The target is the hydrogenase maturation protease from a Rhodocyclaceae bacterium.

Target sequence: MASRHVVCFGNELHGDDGFGAALHAALVRGRLPPDTRLFRSDAGSPGAIDCFDGCDEVVVVDVLSGYGPPGSVHTLASDAIAPEATAAHGAGVGRLLETVRCILRPQPRIRVVGVEAGRVDAFRPGLSPAVAASLPVALQAVMDCLRWNRRERP

Starting binder: GVTLEERLRVYAVILRAANAPNGGALVRSARRLIRETRPPSQVGYFLELLEHLKPMAARRRRAARRR

Co-folded model of the target and the binder:
Amino acid sequence: MASRHVVCFGNELHGDDGFGAALHAALVRGRLPPDTRLFRSDAGSPGAIDCFDGCDEVVVVDVLSGYGPPGSVHTLASDAIAPEATAAHGAGVGRLLETVRCILRPQPRIRVVGVEAGRVDAFRPGLSPAVAASLPVALQAVMDCLRWNRRERP
Amino acid sequence: GVTLEERLRVYAVILRAANAPNGGALVRSARRLIRETRPPSQVGYFLELLEHLKPMAARRRRAARRR
Repeated sequence: MASRHVVCFGNELHGDDGFGAALHAALVRGRLPPDTRLFRSDAGSPGAIDCFDGCDEVVVVDVLSGYGPPGSVHTLASDAIAPEATAAHGAGVGRLLETVRCILRPQPRIRVVGVEAGRVDAFRPGLSPAVAASLPVALQAVMDCLRWNRRERP
Repeated sequence: GVTLEERLRVYAVILRAANAPNGGALVRSARRLIRETRPPSQVGYFLELLEHLKPMAARRRRAARRR
């Protein structure tokens, strides 16, 4: 039986780094396919690898840097994010995804839904206007990765 | 910072230690290698990774014996 995880990263206390938390809240209010589990996690903790184990597919939600203008939404393969790239909150999801690729067997299929951050300020909560405006597009991108709109349209 | 080649060596050591059925000596050796990693800021990450992989690897060894 297929199982899917959606893992939302980031800290709502640090500006646009709160994007994953905001998308997590939207996903909680929505309807997910029945074999789907939703998580909040911290990319700086290697314990986050647990979110990738025991499932067939993982959708990672996080902020990006260097992929486009602020607020642009991108769906990427796990190896498209540089492991050495620093995020404003320290270790980025790239290092975690490299760890998953090197260590975890069998590996789930991984897609990354990311938004380009405009501002990531320590202890300044709230999304920038560009990133806040991206939430509906990002939500749809997650649902597309889950194949939700193909199977669950009434 | 830590090169890809260095990270791959550390991952291999961690994986070997986590997968060993009686791995006490291998775990101690892995911890020593991790503590020598440069820059030192990476040491905590790799030590925590080792601790998370040990239960996962034990589960996988149980599954493999049924084959």

Every structure and binding effect described here is computed, and none has been measured.

## L8F, V13A and F46Y

The binder's L8, on helix 1, only grazes the target's C102, while V13 on the same helix and F46 on helix 3 have no lasting target contact. What happens with L8F, V13A and F46Y together?

Predicted binding is improved, and this variant becomes the incumbent, the best design so far. F8 rests against C102, while A13 and Y46 stay clear of the target. The larger ring may help, but the credit cannot be divided among the mutations.

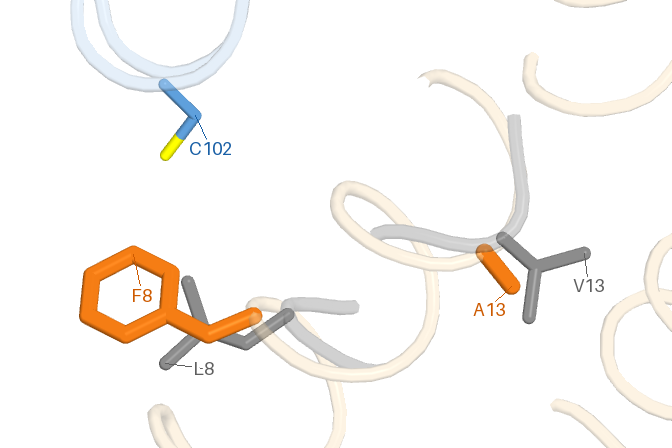
L8F and V13A near the target's C102, with old side chains gray, new ones orange and target residues blue. Throughout, dashed lines are the polar contacts of just the one model drawn; the text counts only contacts that most of the models share.

## M56R

On binder helix 3, M56 lies against the target's D50. How does M56R fare?

It scores above the incumbent and is carried forward. R56 forms a salt bridge with the target's D53, and a positive charge probably suits this acidic patch better than methionine does.

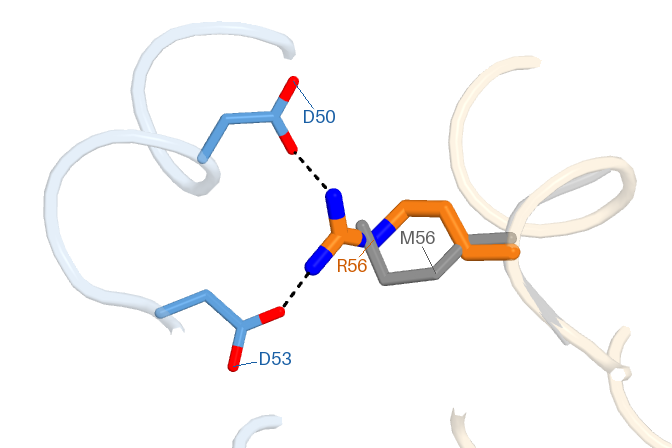
M56R with the target's D50 and D53.

## Y11W

The binder's Y11, on helix 1, packs against the target's E98, T99, C102 and I103 and hydrogen-bonds to E98 and T99. What does the larger ring of Y11W do here?

Predicted binding is greatly reduced, and no reliable bound arrangement emerges. Tryptophan lacks the hydroxyl and has a different outline, so it probably cannot reproduce tyrosine's combination of fit and hydrogen bonding.

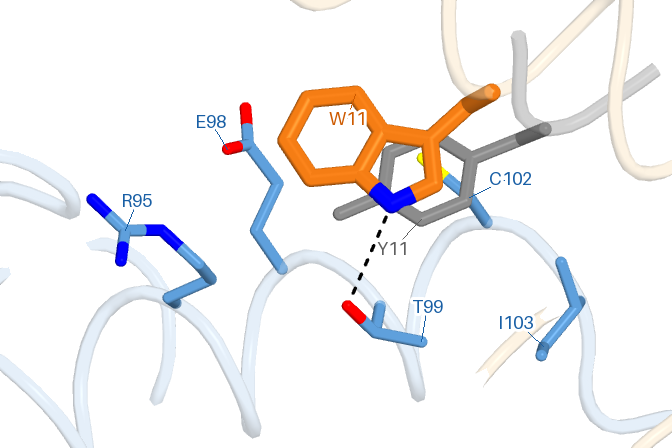
Y11W with the target's R95, E98, T99, C102 and I103.

## Y45E

Y45, on binder helix 3, leans on the target's P46 and R95 and hydrogen-bonds to T99. Can Y45E, an acid beside that arginine, do the same work?

The variant scores far below the incumbent and cannot be placed on the target with confidence. Any attraction to R95 apparently fails to make up for losing the ring and its hydroxyl.

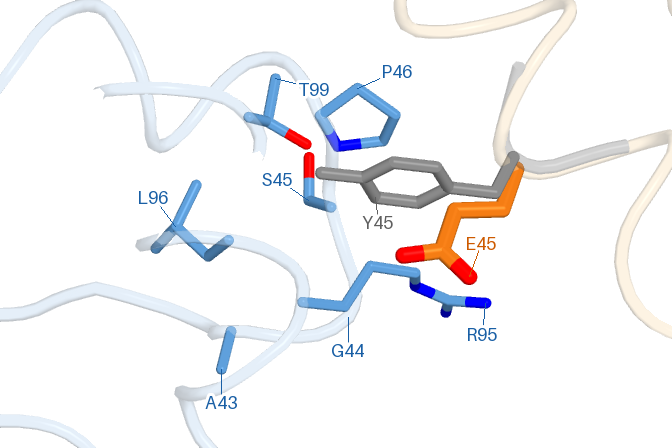
Y45E laid onto the earlier pose, with target residues including P46, R95 and T99.

## R56Y

The binder's R56 pairs with the target's D53. What follows when R56Y trades that charge for a ring?

The mutation is predicted to diminish binding, so R56 stays. Y56 packs against the target's I49, D53, I103 and L104 and hydrogen-bonds to D50, but the binder shifts. Its H52 now meets P46, L53 meets T99, and R59 takes over the salt bridge to D53. Meanwhile R7 loses its salt bridge to E98, and Y11 loses both its hydrogen bond to E98 and its packing on I103. The losses along helix 1 seem to outweigh the local gains.

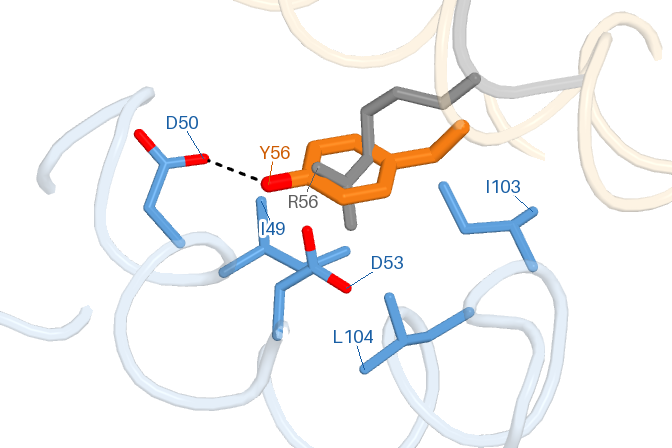
R56Y with the target's I49, D50, D53, I103 and L104, the old binder laid onto the new pose.

## R7I

On binder helix 1, R7 makes a salt bridge with the target's E98. Will the hydrophobic side chain of R7I serve?

The mutation is predicted to be strongly deleterious, leaving the binder's placement uncertain. Isoleucine is short and uncharged, and the likely cost is the lost pairing with E98.

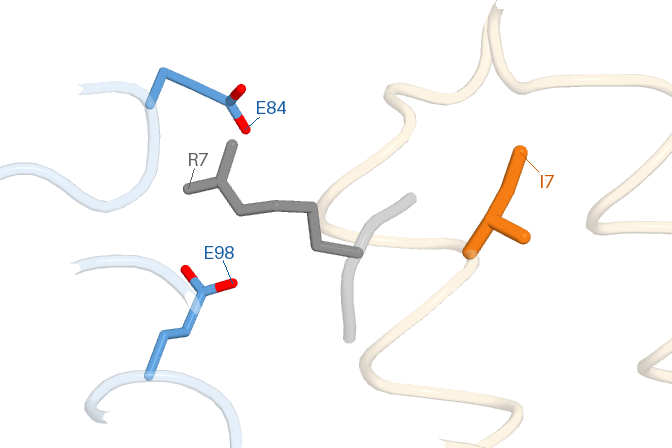
R7I laid onto the earlier pose, with the target's E84 and E98.

## Y45Q

Back at the binder's Y45, with its packing on the target's P46 and R95 and its hydrogen bond to T99, how does the neutral, polar Y45Q compare?

It is far inferior to the incumbent by the score, with no dependable model of the complex. Since glutamine fares much as glutamate does, negative charge is unlikely to be the whole explanation. Both lack tyrosine's broad, flat surface and its reach.

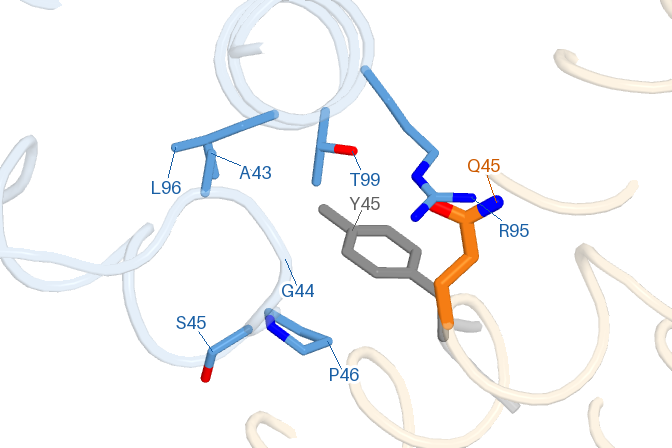
Y45Q laid onto the earlier pose, with target residues including P46, R95 and T99.

## L49S

The binder's L49, a turn further along helix 3, sits against the target's P46 and T99. What comes of shrinking it with L49S?

Predicted binding is sharply reduced, and the binder finds no convincing position. Serine probably leaves a gap where leucine covers the proline ring and the threonine.

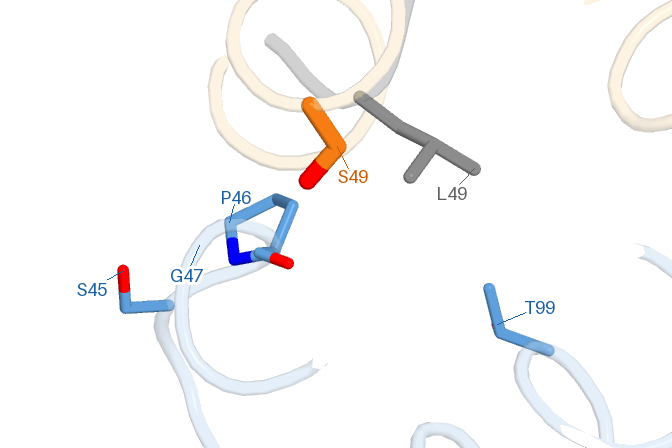
L49S laid onto the earlier pose, with the target's S45, P46, G47 and T99.

## Q42Y

Q42, early in binder helix 3, hydrogen-bonds to the target's loop residue E84. Tyrosine can also donate a hydrogen bond, so what does Q42Y do?

It scores far below the incumbent and yields no trustworthy complex. A rigid, bulky ring may fit poorly where a flexible amide can adjust.

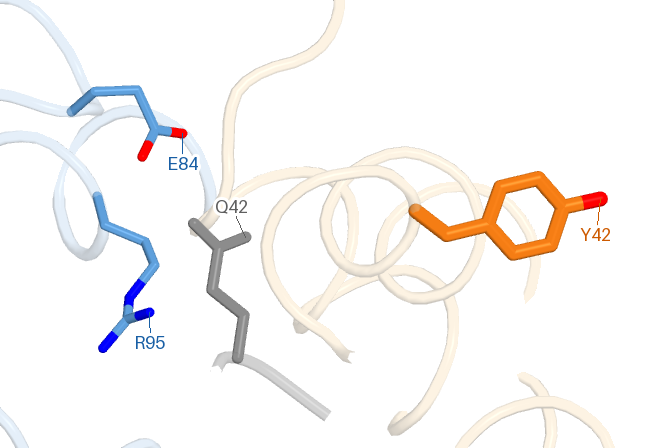
Q42Y laid onto the earlier pose, with the target's E84 and R95.

## E48L

The binder's E48, on helix 3, touches the target's P46. How does E48L, a nonpolar partner for that proline, compare?

The mutation is predicted to diminish binding severely, and the docking becomes uncertain. The known contact does not explain this, since leucine ought to pack well on proline. Its branched shape or the loss of polarity may be responsible.

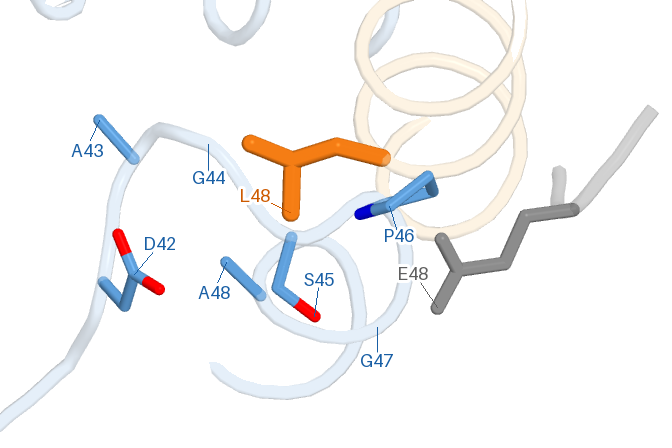
E48L laid onto the earlier pose, with the target's stretch from D42 to A48.

## H52L

H52, on binder helix 3, lies against the target's G47 and I49 and hydrogen-bonds to D50. What is the effect of H52L?

It is predicted to be highly deleterious, with no well-defined binding mode. Leucine could offer I49 a greasy surface but cannot hydrogen-bond to D50, which suggests that this site needs a polar group as well as packing.

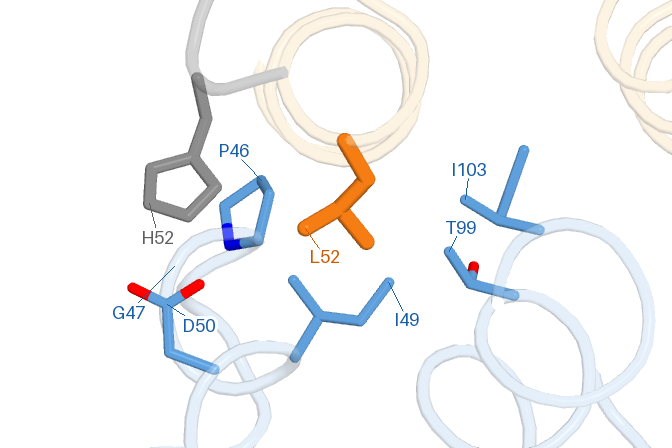
H52L laid onto the earlier pose, with target residues including G47, I49 and D50.

## R38Y

R38 sits in a binder loop and has no persistent contact with the target. Does R38Y make a difference?

It is predicted to boost binding greatly, and the variant becomes the incumbent. Y38 has no persistent target contact either, so its contacts do not explain the gain. An effect on the loop's shape or the binder's overall charge is conceivable.

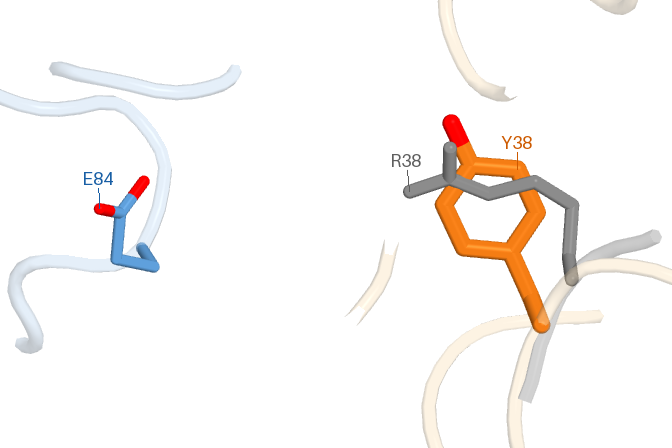
R38Y with the target's E84.

## Y11H, Y45L and R60E

The binder's Y11 covers the target's E98, T99, C102 and I103, and Y45 covers G44, P46 and R95, with both hydrogen-bonding to T99. R60, on helix 3, only brushes the target's R105. What do Y11H, Y45L and R60E do together?

The variant is far inferior by the score and has no credible bound position. Removing both tyrosines is a plausible cause, given the earlier variants, but no single mutation can be blamed.

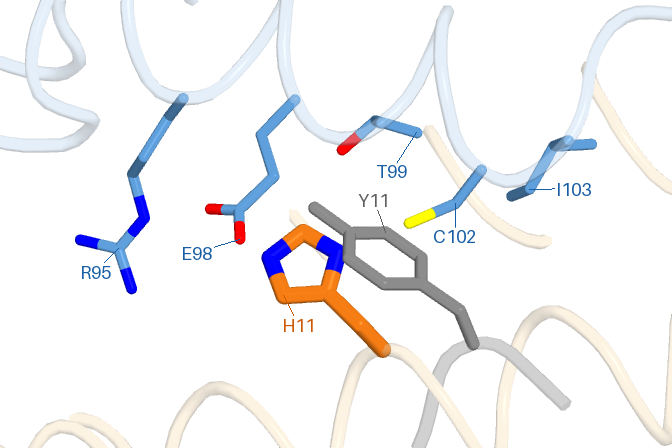
Y11H with the target's R95, E98, T99, C102 and I103.

## Y46F

In the incumbent, the binder's Y46 now packs against the target's R95. What happens when Y46F removes its hydroxyl?

The mutation is predicted to be essentially neutral, and the incumbent keeps Y46. F46 packs against R95 too, so the ring appears sufficient for this contact.

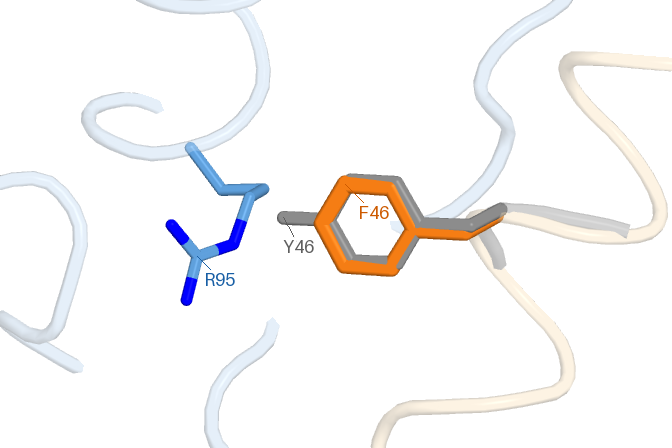
Y46F with the target's R95.

## L15M, L49H and R56A

The binder's L15, on helix 1, touches the target's I103, L49 touches P46 and T99, and R56 now forms salt bridges with D50 and D53. How does the combination of L15M, L49H and R56A fare?

Predicted binding is heavily reduced, and no clear complex emerges. Alanine gives up the salt bridges, histidine brings polarity to a leucine's packing site, and methionine alters the fit at I103. Any of these could contribute.

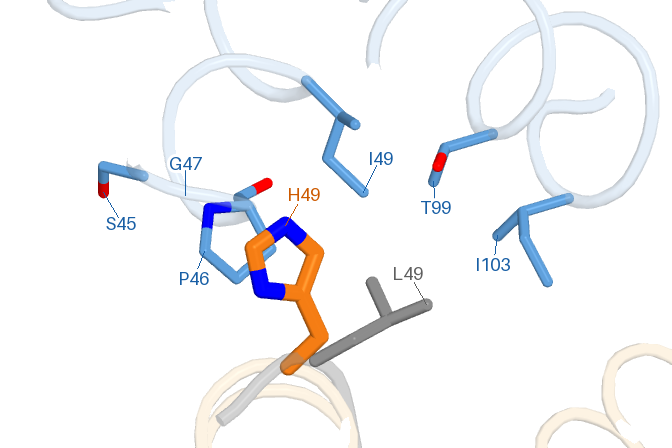
L49H laid onto the earlier pose, with target residues including P46, T99 and I103.

## L4R, F8L and P55R

On binder helix 1, L4 skims the target's E98 and F8 rests on C102, while P55 on helix 3 has no regular target contact. Where do L4R, F8L and P55R lead?

The variant scores above the incumbent and replaces it. Neither new arginine holds a target contact, and L8 again only grazes C102. Elsewhere, R7 gains packing on the target's P83, and R56 loses its salt bridge to D50. Replacing a proline may steady helix 3, but that is untested alone. The ring at position 8 appears dispensable in this setting.

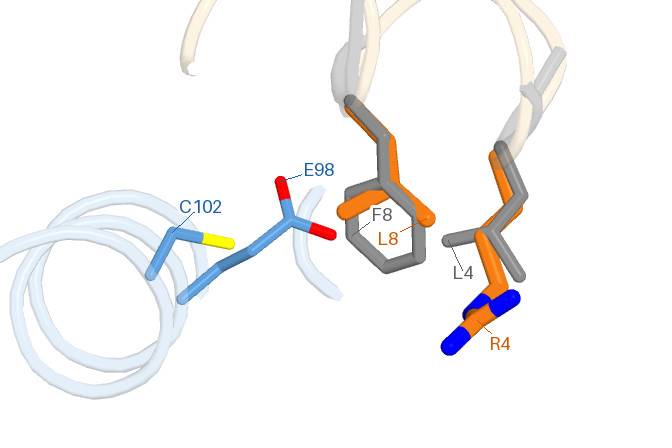
F8L and L4R with the target's E98 and C102.

## Y45V, H52Y and L53Y

Along binder helix 3, Y45 packs on the target's G44, P46 and R95 and hydrogen-bonds to T99. H52 meets G47, I49 and D50, and L53 touches I103. What results from redistributing the bulk with Y45V, H52Y and L53Y?

The combination is predicted to be strongly deleterious, and the binder cannot be reliably positioned. Losing Y45 fits the earlier pattern, though the new rings could also crowd the interface.

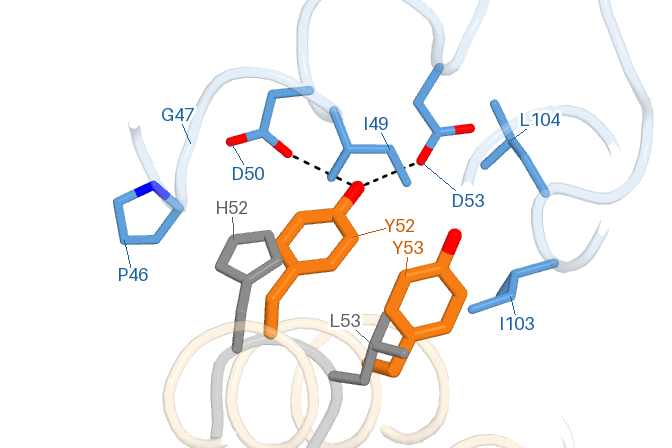
H52Y and L53Y with target residues including G47, I49, D50 and I103.

## What the target asks of a binder

The best design overall carries L4R, V13A, R38Y, F46Y, P55R and M56R. It scores far above the starting binder, and its interface is modelled with confidence.

Final binder: GVTREERLRVYAAILRAANAPNGGALVRSARRLIRETYPPSQVGYYLELLEHLKRRAARRRRAARRR

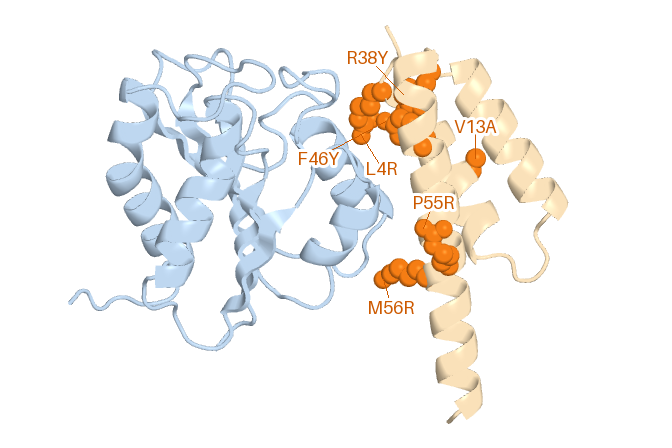
The final complex, with the target pale blue, the binder pale orange and side chains that differ from the start as orange spheres.

The predictions favor a binder whose helices 1 and 3 cover the target's P46 region and its helix from R95 to I103. Tyrosines at binder positions 11 and 45 supply broad packing and hydrogen bonds to T99. Leucine at 49 covers P46 and T99, while L15 and L53, neither tested alone, rest on I103. Either tyrosine or phenylalanine serves at 46, against R95.

Around this core, the predictions favor arginine at binder positions 7 and 56, paired with the target's E98 and D53, and histidine at 52, hydrogen-bonded to D50. They also favor keeping the binder's Q42 and E48 and adopting Y38, whose benefit remains unexplained.

The changes they disfavor are replacing either central tyrosine, shrinking L49, and swapping the polar residues at the edges for hydrophobic or aromatic ones. Even a side chain that gains contacts can lower predicted binding when the rest of the binder shifts to accommodate it.